The target is the ChrB C-terminal domain-containing protein.

Target sequence: MKWVTRERPVIDRIACPWLIAKFIDQEPEFLFVPPDKVMTVAQETGATPYDVPGVEYTHFGEGCSFDAFVEKHDLAKDPAIATIAAIVRGADTDRHDLTPQSAGLLAISMGLRDVTPDDHEVLRHGFVIYDALYAWASRRKAETHSWPPKAKA

Starting minibinder sequence: GLSEVLLPGETLEEAYRRTRRKKRYWKAKLRRMKGKMSPEAYERLRRAYYRYFNQKDHIFRYYFDEY

Predicted structure:
């Protein structure tokens, strides 16, 4: 399935492709275009736009576009995804102190764009970062909530 | 879209400056009201503040082609 957003991805526009590729779409294709071309490319190619004002997968209420994907696909039932959603929300919505990791994620995301000219290469690096966050969030949540799970006892 | 942030005859830059001034005013007011109302009332005010400015900030960032 094709997904389109504006070029030079940071924060939400890295996090959303990771979430899509891991939990939503088995064979995603990610398109990055100038801001004024996103909706035109969506119509011409059939790609689903995200992180564009006024579309389904965008900022809403206190949430960012990542929150929209999590809500639409009921992914918050995974506690690690809920943890990552708070981190991303803090980085992307001017709430950089929302979690201990939010300001750091912002800094890494901005720096990654600045040293990586190819948007798809930004995604390759970003996927390693989000895979690491997912593993960390999964292990820490398990440890905080009496890991290994008591249901096995 | 742009219609959600622009007043008639206003440029995008003018709307941004006006919105930034409004945001600064309400952020300061929100800080002054903390502890002067019930926790529930403060939380409702804080949520309203972020709902309003979150969307405006995203619109401006998108059309200025920022992060």
């Amino acid at each position: 399935m094709k997904w389109v957003t504006r070029e030079r991805p940071v924060i939400d526009r890295i996090a959303c492709p990771w979430l899509i590729a891991k939990f939503i779409d088995q064979e995603p294709e990610f398109l990055f275009v100038p801001p004024d071309k996103v909706m035109t490319v969506a119509q011409e190619t059939g790609a689903t736009p995200y992180d564009v004002p006024g579309v389904e997968y965008t900022h809403f209420g206190e949430g960012c576009s990542f929150d929209a994907f999590v809500e639409k696909h009921d992914l918050a039932k995974d506690p690690a995804i809920a943890t990552i959603a708070a981190i991303v929300r803090g980085a992307d919505t001017d709430r950089h102190d929302l979690t201990p990791q939010s300001a750091g994620l912002l800094a890494i995301s901005m720096g990654l764009r600045d040293v990586t000219p190819d948007d798809h290469e930004v995604l390759r690096h970003g996927f390693v970062i989000y895979d690491a966050l997912y593993a960390w969030a999964s292990r820490r949540k398990a440890e905080t909530h009496s890991w290994p799970p008591k249901a096995k006892a | 879209g742009l219609s959600e942030v622009l007043l008639p005859g206003e440029t995008l830059e003018e709307a941004y400056r006006r919105t930034r001034r409004k945001k600064r005013y309400w952020k300061a007011k929100l800080r002054r009201m903390k502890g002067k109302m019930s926790p529930e009332a403060y939380e409702r005010l804080r949520r309203a503040y972020y709902r309003y400015f979150n969307q405006k900030d995203h619109i401006f960032r998108y059309y200025f082609d920022e992060y």

Every structure and outcome here is a computational prediction, and none has been confirmed by experiment.

The first mutant carries R44K, at a position in the binder's second helix that makes no lasting target contact. With R44K in place, the binder is predicted to roughly match the starting sequence, which remains the working design. Lysine also stays clear of the target, which probably explains the tie.

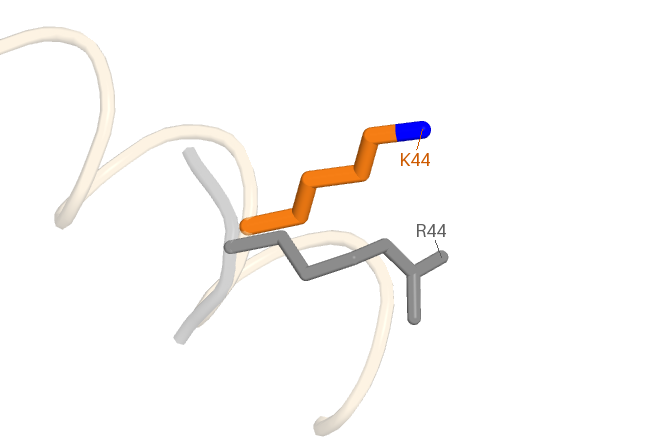
R44K, with no target residue near enough to draw; close-ups show the old side chain gray, the new one orange and target residues blue. Only one of the repeated predictions is pictured each time, with dashes for its possible hydrogen bonds; some don't hold up in repeat predictions, and the text doesn't count them.

N54R/E66N changes a second-helix asparagine that hydrogen-bonds to the backbone of target G61, and a tail glutamate whose own backbone bonds to target R6. When the pair is introduced, the modelled complex is far weaker, and both edits are dropped. No reliable pose emerges. Arginine may be too large for the asparagine's site, but the two effects cannot be separated.

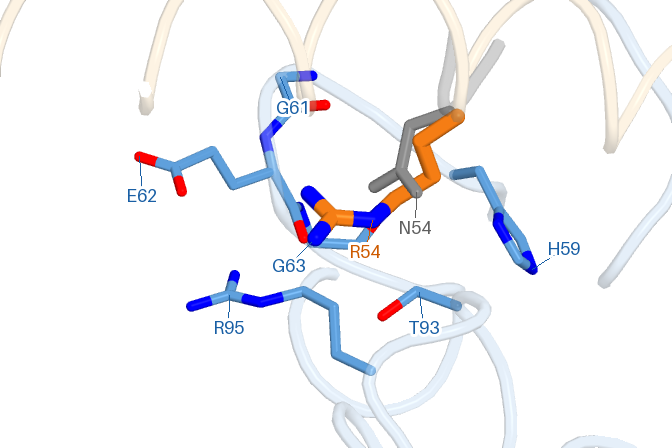
N54R overlaid on the earlier pose, near target H59, G61, E62 and G63.

R61Q replaces a second-helix arginine that forms a salt bridge with target D92 and hydrogen-bonds to its backbone. Predicted affinity turns out much lower, so arginine stays. The binder can no longer be placed with confidence, plausibly because the shorter, neutral glutamine cannot reproduce that double attachment.

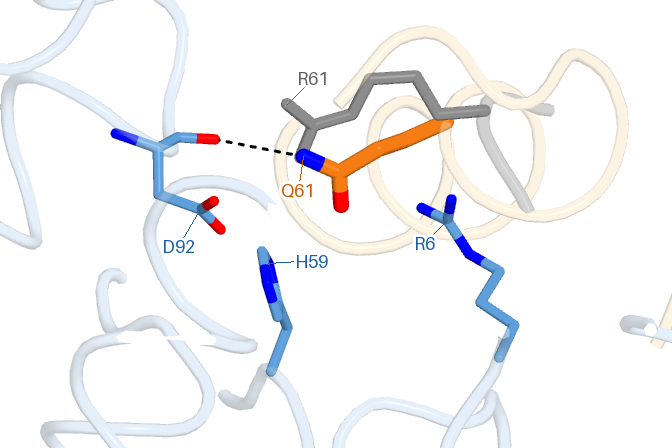
R61Q with target R6, H59 and D92.

R47H alters a second-helix arginine that lies against target E62 and pairs with its charge. For binding the target, the edit is predicted to be beneficial, and it enters the working design. Histidine keeps the packing and hydrogen-bonds to E62. Binder R51 now also touches that glutamate, while binder R46 loses its salt bridge to it. A closer fit may outweigh the lost charge pairs.

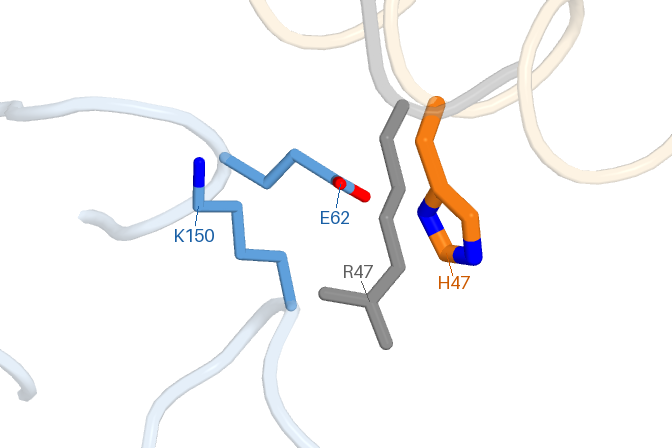
R47H with target E62 and K150.

K23N, in the first helix, replaces a lysine that forms a salt bridge with target D94. This mutant is predicted to bind less favorably than the working design and is set aside. Asparagine makes no lasting contact. Binder K27 takes over the bridge, apparently without making up the loss.

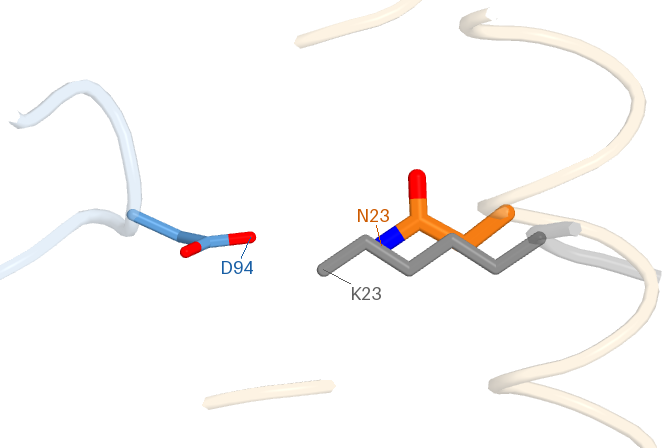
K23N with target D94.

Y62H changes a second-helix tyrosine that nestles among target R6, P35, V52 and P53 and hydrogen-bonds to the P35 backbone. Predicted binding is far worse than that of the working design, which keeps tyrosine. The mutant's pose is too uncertain to read, but a smaller, more polar ring probably fills this largely nonpolar patch poorly.

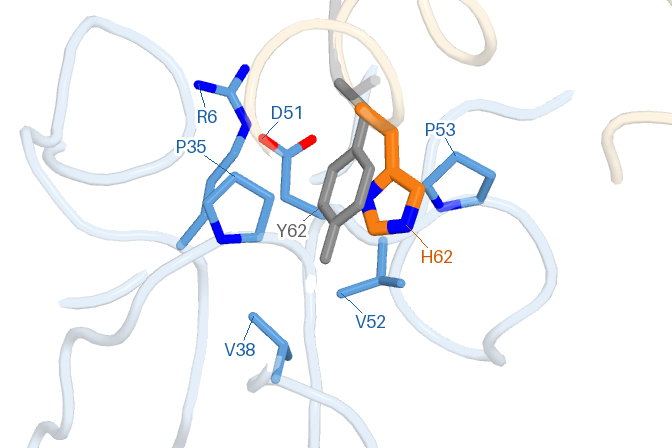
Y62H overlaid on the earlier pose, among target R6, P35, V52 and P53.

R51H/I59L edits two second-helix residues: the arginine rests on target G61 and E62, the isoleucine on target P53. With both edits in place, the binder is predicted to underperform the working design, so neither is kept. Histidine retains only the G61 contact, leucine merely grazes P53, and binder N54 loses its packing against E62. Looser packing at either site could be responsible.

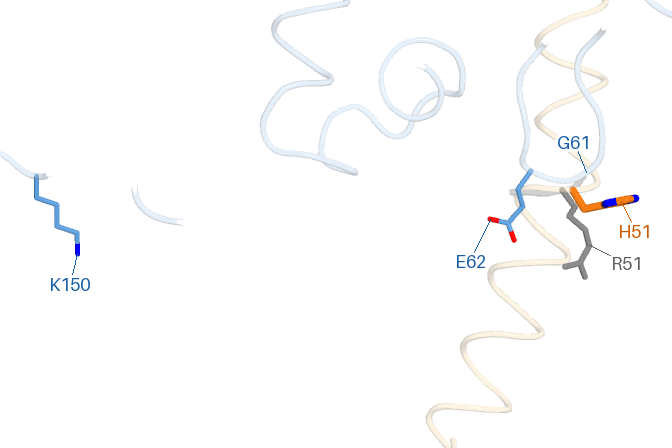
R51H with target G61, E62 and K150.

E66L replaces the tail glutamate whose backbone bonds to target R6. When it is introduced, the computed complex is tighter, and E66L joins R47H in the working design. The backbone bond persists, so the contacts do not explain the gain. Shedding a negative charge may help, since neighboring binder D65 lies near target E7.

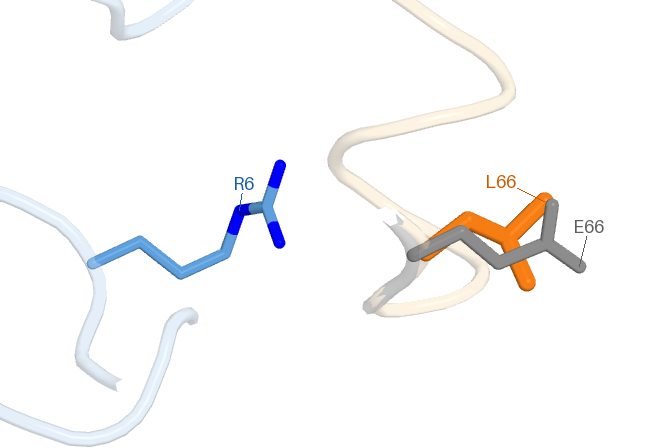
E66L with target R6.

H47Y/Q55L changes the histidine bonded to target E62 and a second-helix glutamine lying against target F60. Predicted affinity turns out lower, and the pair is discarded. Tyrosine touches E62 without a hydrogen bond, and leucine makes no lasting contact. Binder Y50 and R51 also lose their packing on E62, although binder R46 regains its salt bridge. Either edit could account for the decline.

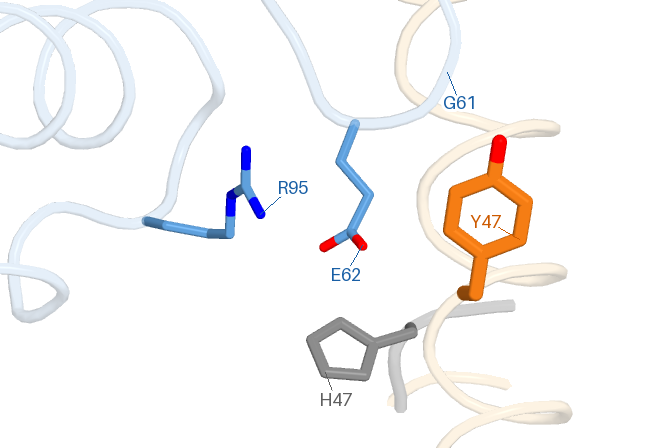
H47Y with target G61, E62 and R95.

K23N returns, now alongside E66L, again replacing the lysine paired with target D94. As far as binding goes, it is predicted to be detrimental, and lysine stays. Asparagine only brushes D94, while binder K27 and F53 pick up contacts with it. The repeat suggests that a long, positive side chain matters at position 23 itself.

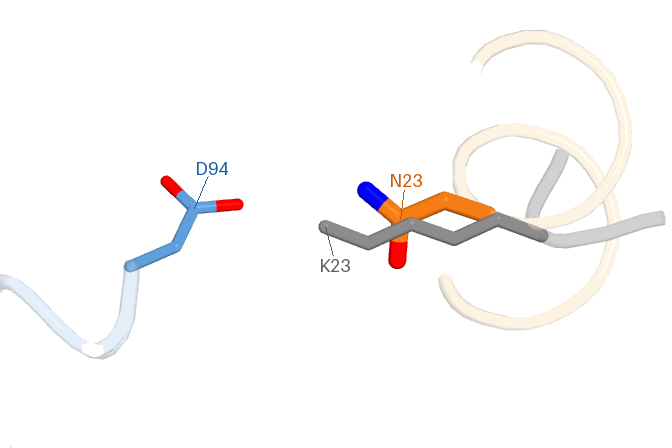
K23N in the newer background, with target D94.

G1A adds a methyl group to the binder's first residue, which lightly touches target P53. The mutant is predicted to bind about as favorably as the working design and is not adopted. Alanine does settle against P53, but a small contact at a chain end probably contributes little.

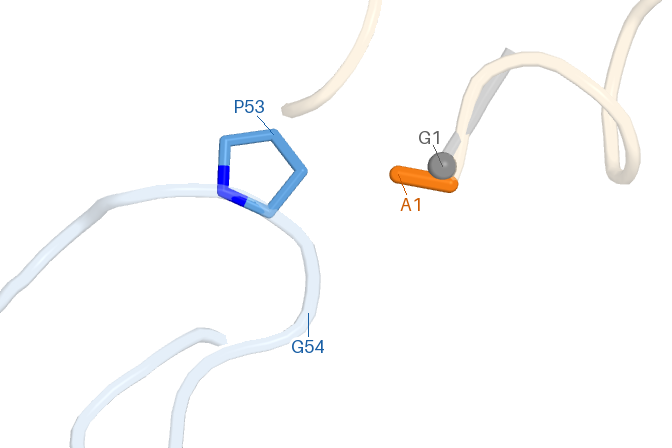
G1A with target P53 and G54.

R61Q/Y62F changes both the arginine holding target D92 and the tyrosine bonded to the backbone of target P35. Modelled binding is worse than that of the working design, so both originals stay. Phenylalanine preserves the ring's packing but lacks the hydroxyl for the hydrogen bond. Glutamine gives up D92, though its backbone bonds to target R6. Binder H58 also loses its bonds to target D51 and gains one to target T58. R61Q was harmful alone in an earlier background, so the hydroxyl's own worth remains unclear.

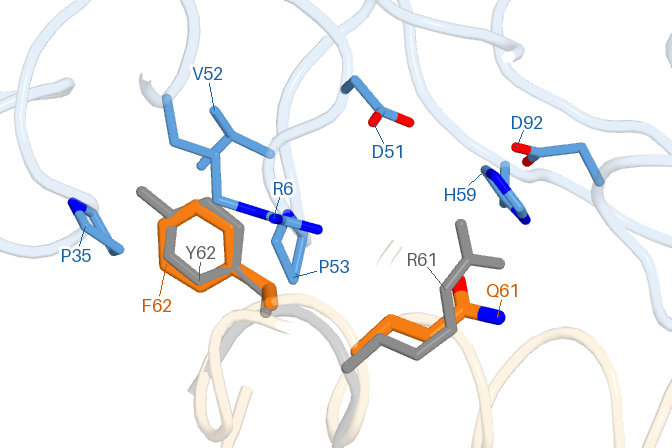
R61Q/Y62F with target R6, P35, D51, P53 and D92.

Q55M replaces the glutamine beside target F60. With methionine in place, the binder is expected to roughly match the working design, which stays as it is. The new side chain leaves F60 and only skims target H59, suggesting that the F60 contact is dispensable.

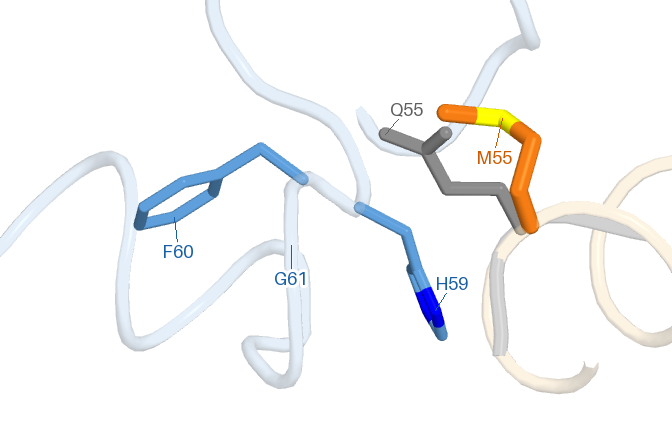
Q55M with target H59, F60 and G61.

N54F changes an asparagine that by now hydrogen-bonds to target H59 and the backbones of G61 and G63, while touching E62 and T93. When it is introduced, the predicted complex is far weaker, and the edit is rejected. The ring lies against target E62, T93 and R95 but makes none of those bonds, and binder H58 loses some of its contacts. This site appears to need a small polar group, which would also fit the N54R/E66N result.

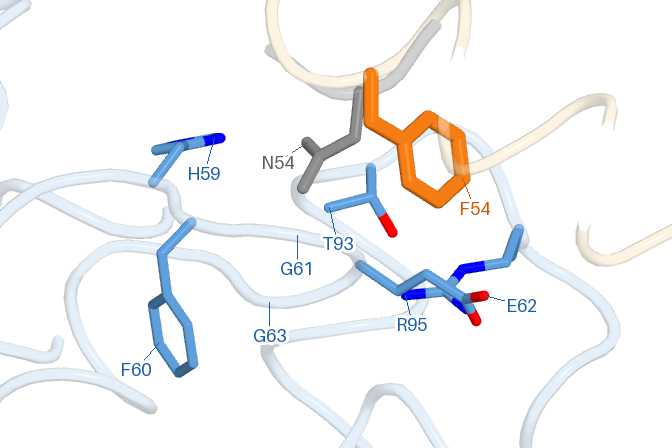
N54F with target H59, G61, E62, G63, T93 and R95.

Y50H/L66V alters a second-helix tyrosine resting on target E62 and R95, and the tail leucine whose backbone bonds to target R6. Computed affinity turns out essentially unchanged, and neither edit is carried forward. Histidine keeps the tyrosine's contacts, while valine loses the bond and only grazes target R6 and R113. Both positions seem tolerant, unless opposing effects cancel.

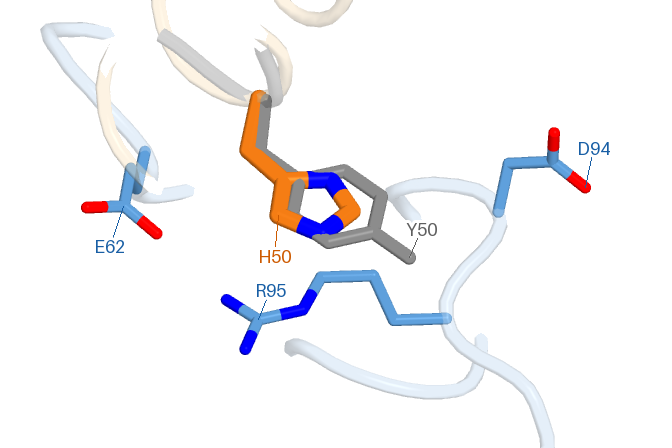
Y50H with target E62, D94 and R95.

Y50F removes just the hydroxyl from that tyrosine beside target E62 and R95. Predicted binding is on par with that of the working design, which is retained. Phenylalanine touches the same two residues, so the hydroxyl probably adds little.

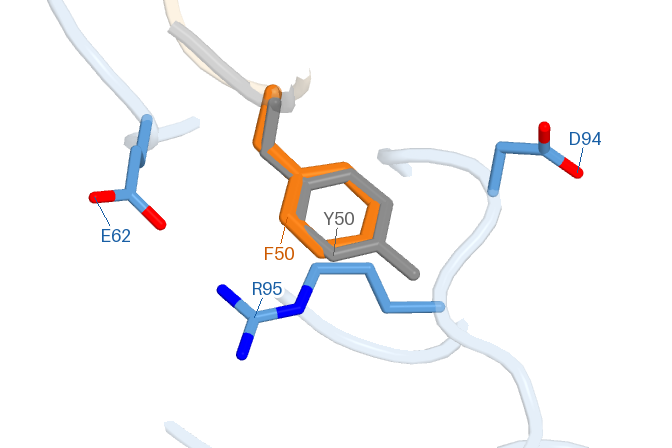
Y50F with target E62, D94 and R95.

Y50D/F64L puts an acid in place of the same ring and changes a second-helix phenylalanine with no lasting target contact. This mutant is predicted to bind more favorably and becomes the working design. Aspartate keeps the packing and adds a salt bridge to target R95, despite the nearby negative charge of target E62. Leucine stays off the target, while binder Q55, Y63 and Y67 gain contacts with target G61, P53 and V10, respectively. The salt bridge is a plausible cause, but neither edit is tested alone.

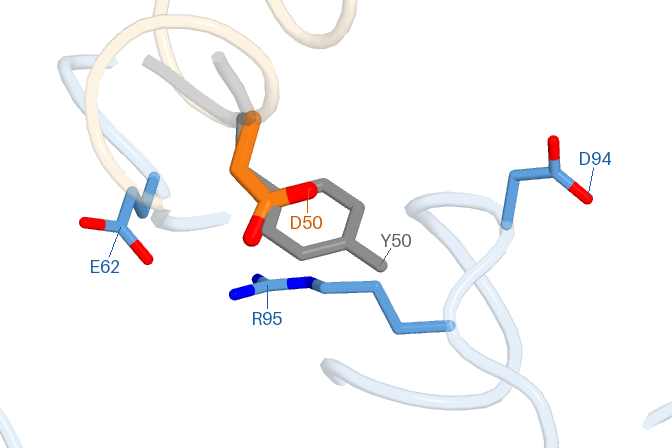
Y50D with target E62, D94 and R95.

The best design overall is therefore R47H/Y50D/F64L/E66L. Its interface is modelled with confidence, and it is predicted to bind far better than the starting design.

Final sequence: GLSEVLLPGETLEEAYRRTRRKKRYWKAKLRRMKGKMSPEAYERLRHAYDRYFNQKDHIFRYYLDLY

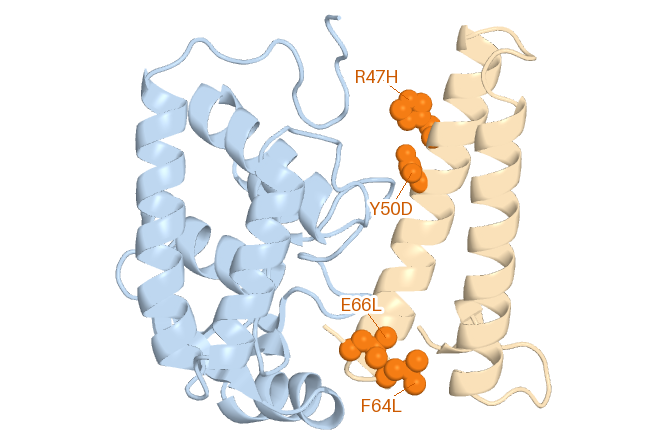
The whole final complex, with the target pale blue, the binder pale orange and side chains that differ from the start as orange spheres.

The predictions favor a binder whose second helix carries most of the interface. They call for a small hydrogen-bonding asparagine at 54 against target H59, G61 and G63, an arginine at 61 for target D92, and a large aromatic ring at 62, with tyrosine the safest choice, among target P35, V52 and P53. From the first helix, they favor a lysine at 23 reaching target D94. Binder H58, D65 and Y67 also sit in the interface, though no mutant tests them.

Around target E62 and R95, the predictions favor histidine at 47 and, with less certainty, aspartate at 50. In the tail, they prefer a nonpolar residue to glutamate at 66. Binder positions 1, 44 and 55 tolerate the single edits tried without benefit. The changes to avoid are bulk at 54, loss of the positive side chains at 23 or 61, a small polar ring at 62, and probably anything that loosens the packing around target E62.